# Reading the interface of a minibinder against an archaeal adenylyltransferase

The starting design was a 94-residue minibinder that laid its first and third helices against nicotinamide-nucleotide adenylyltransferase from a Candidatus Bathyarchaeota archaeon. All structures and binding effects described here came from computation, with no measurements behind them.

Target sequence: MLQRAKGFGMGRNPLYIGRFQPVHNGHVHAIKHILSNHGCVIIAVGSSLTSHEKDNPFTFGERLQMLRLAFEETGIDSGRCIVTGVPDVPAMHFLWVKIVEAMSPPFEIVYTNQPFTKRLFTEAGYEVRPIPYLEREKYSGVEIRRRILSGEDWSQLVPKKVFEYIGSIQGVERIRALTSSDEAF

Starting binder: SDEEVISKQAVLGALLKFIENYFKLVEENGLGVKEEAGEKMAEFVRKHPKYIELIKVILKIVYDELKDKDPDKAEIVKTMLKAQKKVYKEEKAQ

Computed backbone of the complex, before any changes:
Amino acid sequence: MLQRAKGFGMGRNPLYIGRFQPVHNGHVHAIKHILSNHGCVIIAVGSSLTSHEKDNPFTFGERLQMLRLAFEETGIDSGRCIVTGVPDVPAMHFLWVKIVEAMSPPFEIVYTNQPFTKRLFTEAGYEVRPIPYLEREKYSGVEIRRRILSGEDWSQLVPKKVFEYIGSIQGVERIRALTSSDEAF
Amino acid sequence: SDEEVISKQAVLGALLKFIENYFKLVEENGLGVKEEAGEKMAEFVRKHPKYIELIKVILKIVYDELKDKDPDKAEIVKTMLKAQKKVYKEEKAQ
């Protein structure tokens, strides 16, 4: 049986699930909130195998890099974080909680504001806690991608190093191309 | 490490697609594909020796969910589990 990962505290371990498409200041806020109440956090990157799509432009590896850069910039101690991925399981969606368990170290508390996620974990017997929003409509992957498409300034919605990283991988161009090519599919 | 986390995701994805593919084949052909499923699972496990235990865990989860709901799909997954055990024993013997 797996034991508590190096650097984790002795109490109950929290799980936080997000897509990080891209990592933004709302995510940083949530992680800091959890770490203010716990010694550690398990961060599950959802839809981990989905990329280069309109709503999921970035790969799992790119999202891991965004998290690392965000941690460094914002003072989140990476030694208190375990990052894992969880793929979508569309053909076996009712097994999803079991897949999360298989892909994560042991956890006892789930932090989420997503109603579907809350229902699945509550039915599985987990304690589910809400996260206070940071300007919910402003800090979202949907709003960031919308601003990229419209040419509006999105630089203040993400950590500076995440903004620069997205530029370095031609992420703006990727998002625009994926939206433009929807008609070709 | 990032490389290990990424590699684990890739193997999990391939495994889930493998399982889904054989579920479709069972729906189309019944259990006639059972022997092939075992042989192909053994090949898959040998290609991913680092993840032998992860493959077992996932197959067990899928089997336990299906054993009382869909006997044909459960039988295919059970065959896959037997193949995984066979390769595990081969790896331990080396």
């Amino acid at each position: 049986m797996l034991q508590r990962a190096k650097g984790f505290g002795m109490g109950r371990n929290p799980l936080y699930i997000g897509r990080f498409q891209p990592v933004h200041n709302g995510h940083v806020h949530a992680i800091k909130h959890i770490l203010s109440n716990h010694g550690c956090v398990i961060i599950a990157v959802g839809s981990s195998l989905t990329s280069h799509e309109k709503d999921n432009p970035f790969t799992f590896g790119e999202r891991l890099q965004m998290l690392r850069l965000a941690f460094e910039e914002t003072g989140i101690d990476s030694g208190r974080c375990i990052v894992t991925g969880v793929p979508d399981v569309p053909a076996m969606h009712f097994l999803w909680v079991k897949i999360v368990e298989a892909m994560s170290p042991p956890f006892e508390i789930v932090y989420t504001n997503q109603p579907f996620t809350k229902r699945l974990f509550t039915e599985a017997g987990y304690e589910v806690r809400p996260i206070p929003y940071l300007e919910r409509e402003k800090y979202s992957g949907v709003e960031i991608r919308r601003r990229i498409l419209s040419g509006e300034d999105w630089s203040q919605l993400v950590p500076k190093k995440v903004f620069e990283y997205i530029g370095s991988i031609q992420g703006v161009e990727r998002i625009r191309a994926l939206t433009s090519s929807d008609e070709a599919f | 490490s990032d490389e290990e986390v990424i590699s684990k995701q890739a193997v999990l994805g391939a495994l889930l697609k493998f399982i889904e593919n054989y579920f479709k084949l069972v729906e189309e052909n019944g259990l006639g594909v059972k022997e092939e499923a075992g042989e192909k699972m053994a090949e898959f496990v040998r290609k991913h020796p680092k993840y032998i235990e992860l493959i077992k865990v996932i197959l067990k989860i899928v089997y336990d969910e299906l054993k009382d709901k869909d006997p044909d799909k459960a039988e295919i997954v059970k065959t896959m589990l037997k193949a995984q055990k066979k390769v595990y024993k081969e790896e331990k013997a080396q």

Helix 1 began against the target helix carrying F60, G61 and L64, crossed the strand at G85, and continued along the loop from P87 to M92. Helix 3 leaned on a second target helix, at F94, L95 and K98. Each variant carried one swap and was compared with the incumbent, the best design up to that point.

## Both ends of the helix 1 contact

The first swap, E20S, changed a binder glutamate that rested on target A91. The variant showed poorer predicted binding. Serine made no lasting contact, although binder D2 picked up a salt bridge to target R68 elsewhere. Losing the loop contact with nothing in its place may have been the cost, and serine is also a modest helix former.

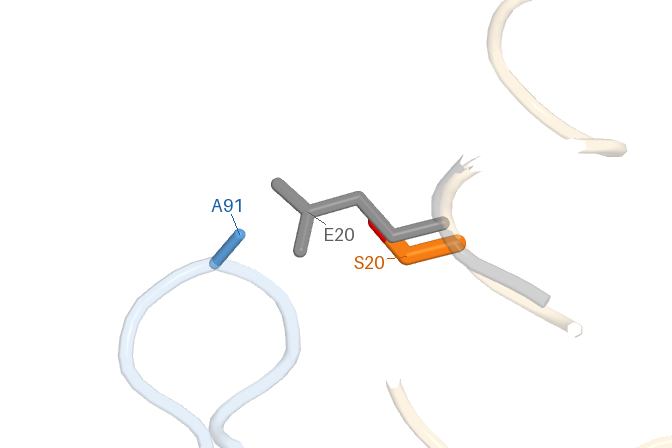
Binder swap E20S beside target A91, with the old side chain gray, the new one orange and target residues blue. Only one of the repeated predictions is pictured each time, with dashes for its possible hydrogen bonds; some don't hold up in repeat predictions, and the text doesn't count them.

F23V shrank a binder phenylalanine that only grazed target M92. By prediction, this variant should bind about as well as the incumbent. Valine had no stable contact, binder I19 came off M92, and the D2 salt bridge appeared again. The ring had probably contributed little.

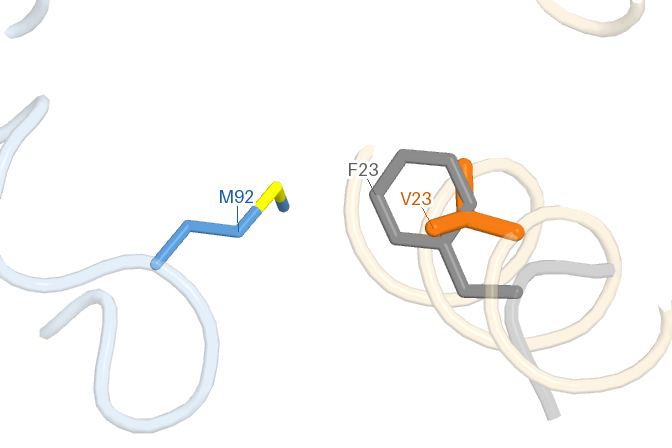
Binder swap F23V near target M92.

I6L altered a binder isoleucine that lay across target F60, G61 and L64. It was expected to weaken binding. Leucine kept only F60. The two side chains are the same size, but isoleucine branches closer to the backbone, which likely suited the shallow surface over a glycine.

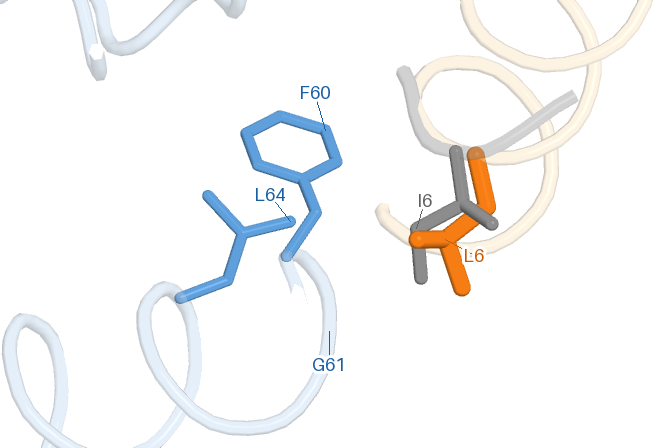
Binder swap I6L with target F60, G61 and L64.

## The central surface and the adjoining loop

I58N put an amide in place of a helix 3 isoleucine that lightly touched target I99 and A102. The variant showed much poorer computed binding, and no reliable pose emerged. Such light contacts hardly explained the drop. Possibly the isoleucine also supported the binder's own core, where asparagine would struggle to find hydrogen-bond partners.

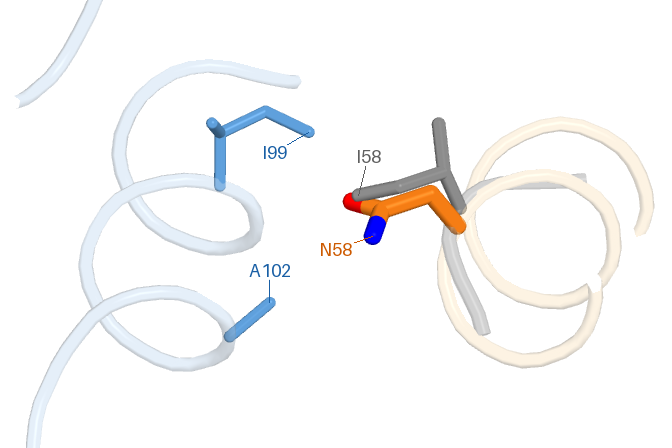
Binder swap I58N near target I99 and A102.

Q9R replaced a binder glutamine that hydrogen-bonded to target S48 and the G85 backbone while packing against F60 and G85. This variant was predicted to bind far less tightly than the incumbent. Its placement on the target was uncertain, but a long, charged side chain plausibly had no room in that enclosed spot.

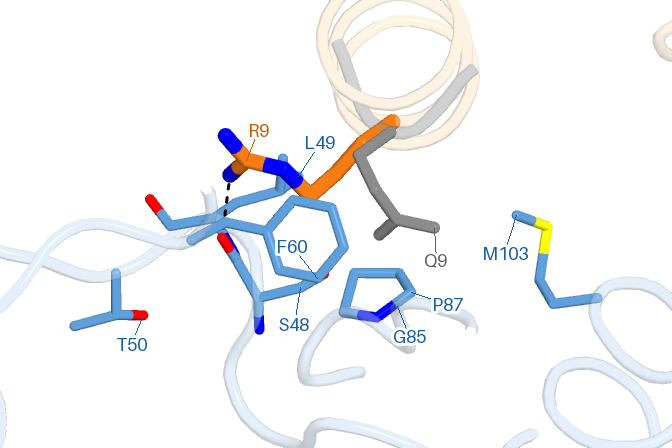
Binder swap Q9R among target S48, L49, F60, G85, P87 and M103.

E20F exchanged the binder glutamate on target A91 for an aromatic ring. It was expected to leave binding about as it was. The ring settled on target V89 and M92, binder I19 lost M92, and D2 paired with R68. This looked like a trade of one loop contact for another.

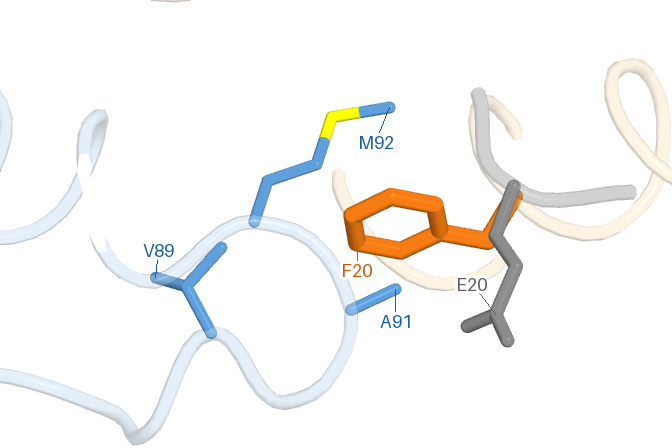
Binder swap E20F with target V89, A91 and M92.

L16R introduced a charge where a binder leucine packed against target V89. The variant showed far poorer predicted binding, with no trustworthy pose. Leucine was probably a close fit for this nonpolar part of the loop, whereas arginine would have added length and a charge that is costly to bury.

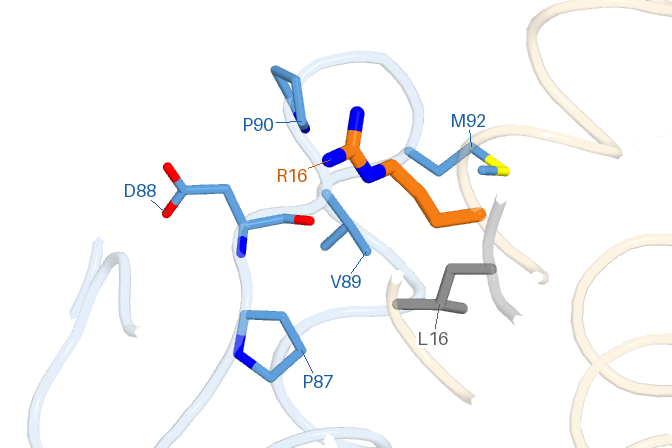
Binder swap L16R along the target loop at P87, D88, V89, P90 and M92.

## Helix 3 against the F94 to M103 helix

L54A trimmed a binder leucine that just brushed target M103. In the modelling, this variant bound less tightly than the incumbent and could not be placed with confidence. The leucine evidently mattered more than its faint contact suggested, perhaps by filling space between helix 3 and the target.

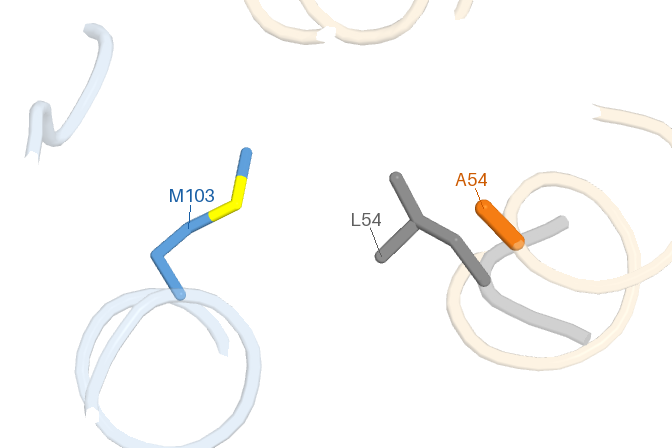
Binder swap L54A near target M103.

L66F enlarged a binder leucine that had no persistent contact with the target. It was expected to improve binding, and the variant became the incumbent. Phenylalanine reached target F94, while binder L12 lost P87 and E20 lost A91. The new packing between two aromatic side chains apparently outweighed those losses.

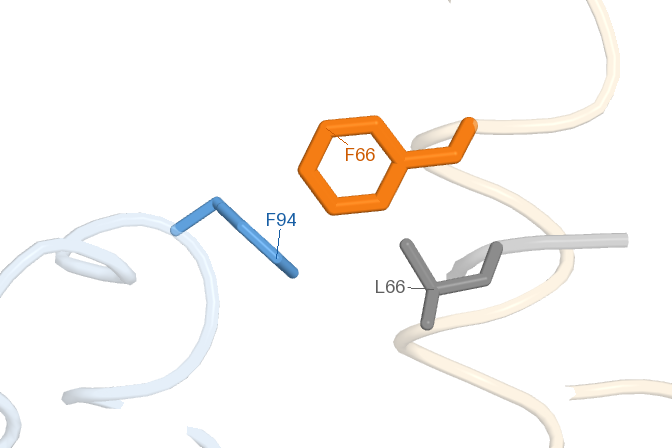
Binder swap L66F beside target F94.

## Around target F60, F94 and V89

Q9V came next. In the new incumbent, the binder glutamine hydrogen-bonded to target S48 and touched L49, F60 and M103. The variant showed far better predicted binding and took over, carrying L66F with it.

Valine gave up the hydrogen bond and packed against L49, F60 and G85. Binder D2 and I6 both gained target L64, and D2 formed its salt bridge with R68. In exchange, binder K8 lost a hydrogen bond to the A102 backbone, L12 lost I99, and V62 lost L95. A compact nonpolar side chain probably let helix 1 seat more closely. A buried hydrogen bond must repay the cost of stripping water from both partners, and glutamine's may not have done so.

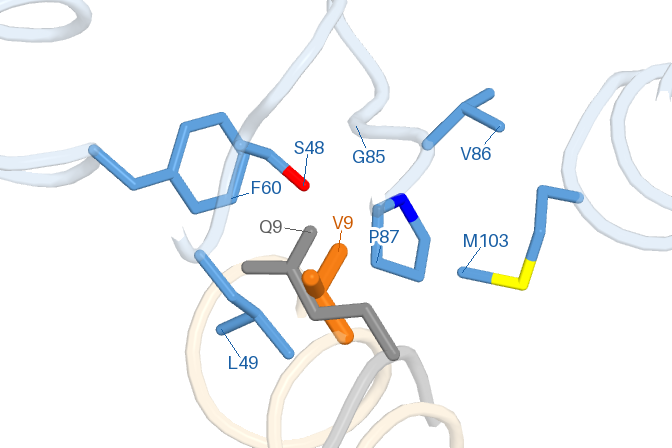
Binder swap Q9V among target S48, L49, F60, G85, P87 and M103.

E65H changed a binder glutamate lying on target F94 and L95. This variant should, by calculation, bind about as well as the incumbent. Histidine kept both contacts and binder V62 regained L95, suggesting that the negative charge was dispensable.

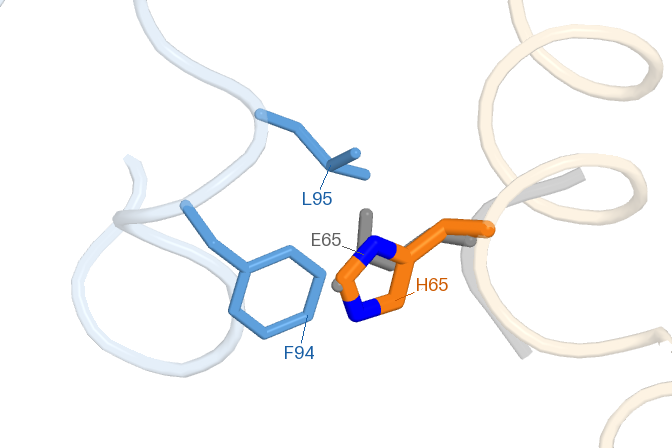
Binder swap E65H against target F94 and L95.

L16W put the largest side chain in place of the binder leucine on target V89. It was expected to weaken binding. Tryptophan spread over V89, M92, L95 and I99, and binder F23 gained M92. However, binder I19 and V62 both lost M92, and F66 lost F94. The indole seemed to win its contacts by crowding out its neighbors.

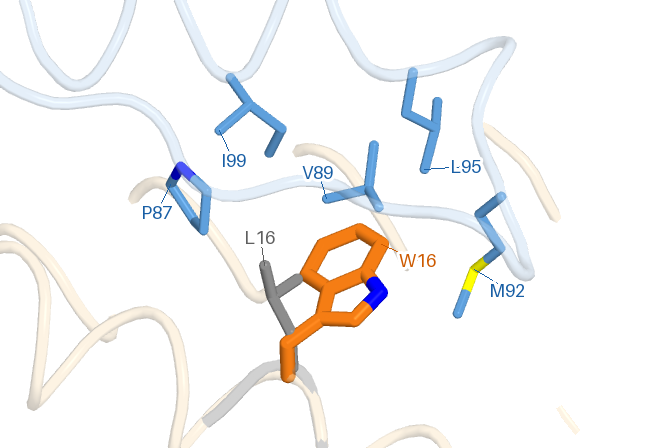
Binder swap L16W with target P87, V89, M92, L95 and I99.

## Between target M103 and the G85 strand

L54V shortened the binder leucine that by then packed against target M103. The variant showed much poorer modelled binding. Valine made no sustained contact, and binder I61 lost target L95. Together with the alanine result, this suggested that leucine's reach was needed. Valine's lower helix propensity might explain why it fared worse, though the contacts did not settle that.

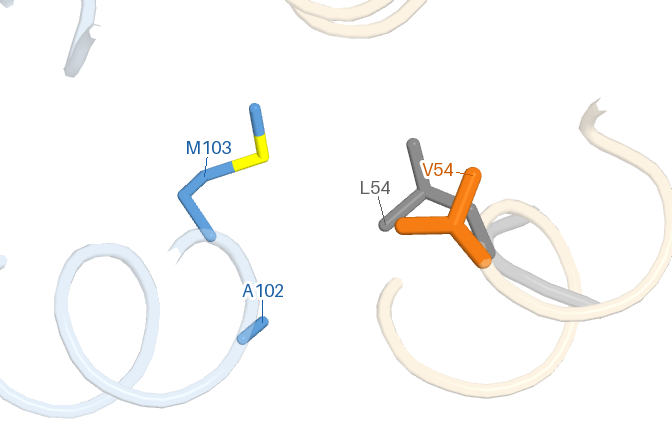
Binder swap L54V near target A102 and M103.

V9M lengthened the binder valine nestled against target L49, F60 and G85. This variant was predicted to bind far less tightly than the incumbent. Methionine kept those partners and added S48 and P87, while binder K8 and L12 recovered A102 and I99. Yet I6 lost L64, L12 lost P87, and L54 lost M103. With glutamine, arginine and methionine all trailing valine, length looked like the problem, even for a nonpolar side chain.

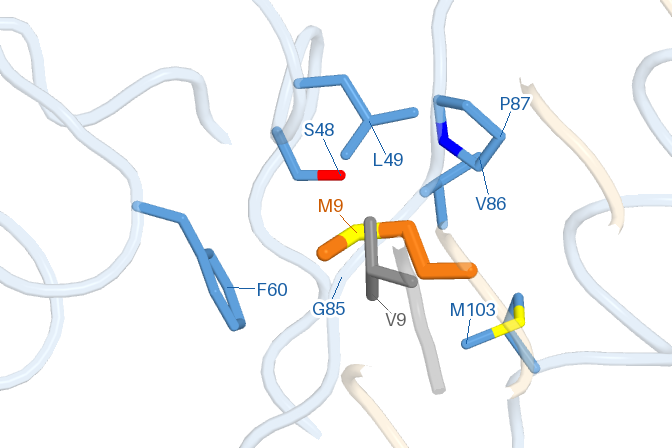
Binder swap V9M among target S48, L49, F60, G85, P87 and M103.

## From target F94 back to the P87 loop

E65W placed an indole where the binder glutamate met target F94 and L95. It was expected to leave binding essentially unchanged. Like histidine, tryptophan held the same two partners, and binder V62 regained L95. The position was probably open enough to accommodate extra bulk without benefiting from it.

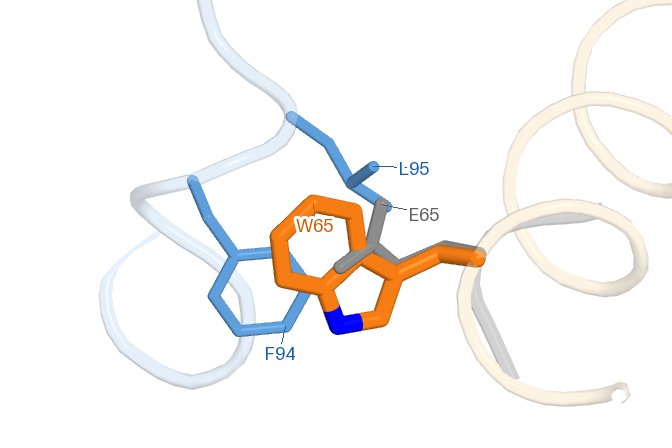
Binder swap E65W against target F94 and L95.

L12A cut back a binder leucine that touched target P87 and M103. The variant showed better predicted binding and became the incumbent, retaining L66F and Q9V. Alanine still met M103, and binder V9 took over P87, although I19 lost M92. Removing bulk one turn from the valine likely allowed a snugger fit.

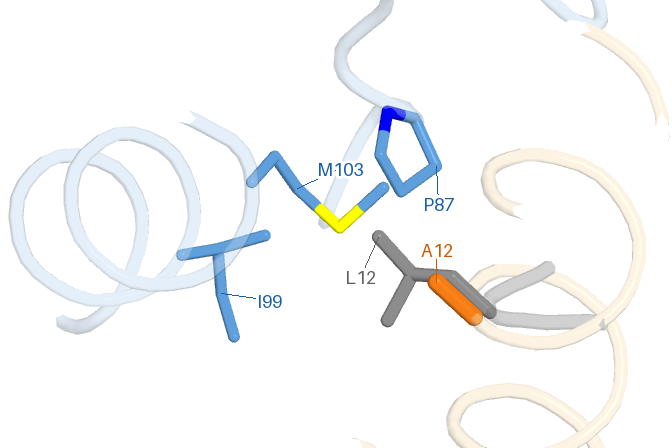
Binder swap L12A with target P87, I99 and M103.

E20A reduced the binder glutamate on target A91 to a methyl side chain. This variant was computed to bind about as well as the incumbent. Alanine skimmed target P90, A91 and M92, and binder I19 returned to M92. Neither charge nor size seemed essential here. Serine's setback may instead have reflected its small polar side chain or its weaker preference for helices.

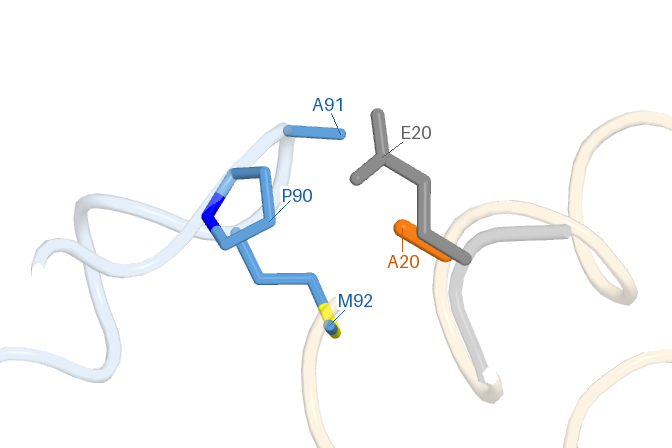
Binder swap E20A beside target P90, A91 and M92.

## The assembled interface

The best design overall combined L66F, Q9V and L12A. Its predicted binding was far better than that of the starting design, and its interface was modelled with confidence.

Final binder: SDEEVISKVAVAGALLKFIENYFKLVEENGLGVKEEAGEKMAEFVRKHPKYIELIKVILKIVYDEFKDKDPDKAEIVKTMLKAQKKVYKEEKAQ

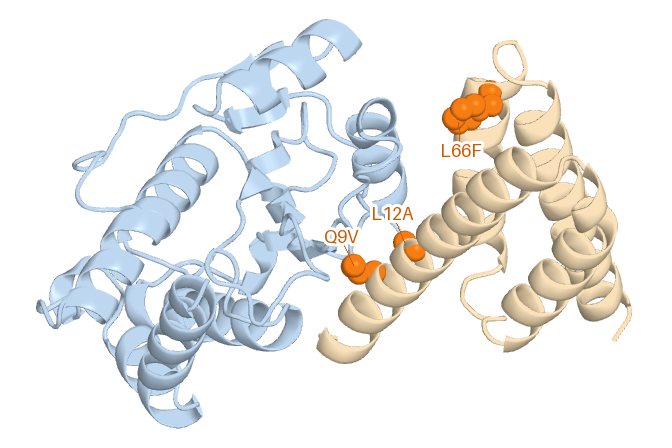
The whole final complex, with the target pale blue, the binder pale orange and side chains that differ from the start shown as orange spheres.

The predictions favored a mostly nonpolar interface with carefully sized side chains. On binder helix 1, that meant isoleucine at 6 against target F60 and L64, compact valine at 9 among L49, F60, G85, P87 and M103, alanine at 12 on M103, and leucine at 16 on V89. Binder D2 added a salt bridge to R68, though its contribution was never isolated.

On helix 3, they favored leucine at 54 against target A102 and M103, isoleucine at 58 on I99, and phenylalanine at 66 on M92 and F94. Binder positions 20, 23 and 65 were more forgiving, apart from serine at 20.

The modelling argued against long side chains at binder position 9, leucine at 6, charge or extra bulk at 16, shorter side chains at 54, and asparagine at 58. Touching more target residues was an unreliable guide, since the predictions tended to favor side chains that left their neighbors well seated.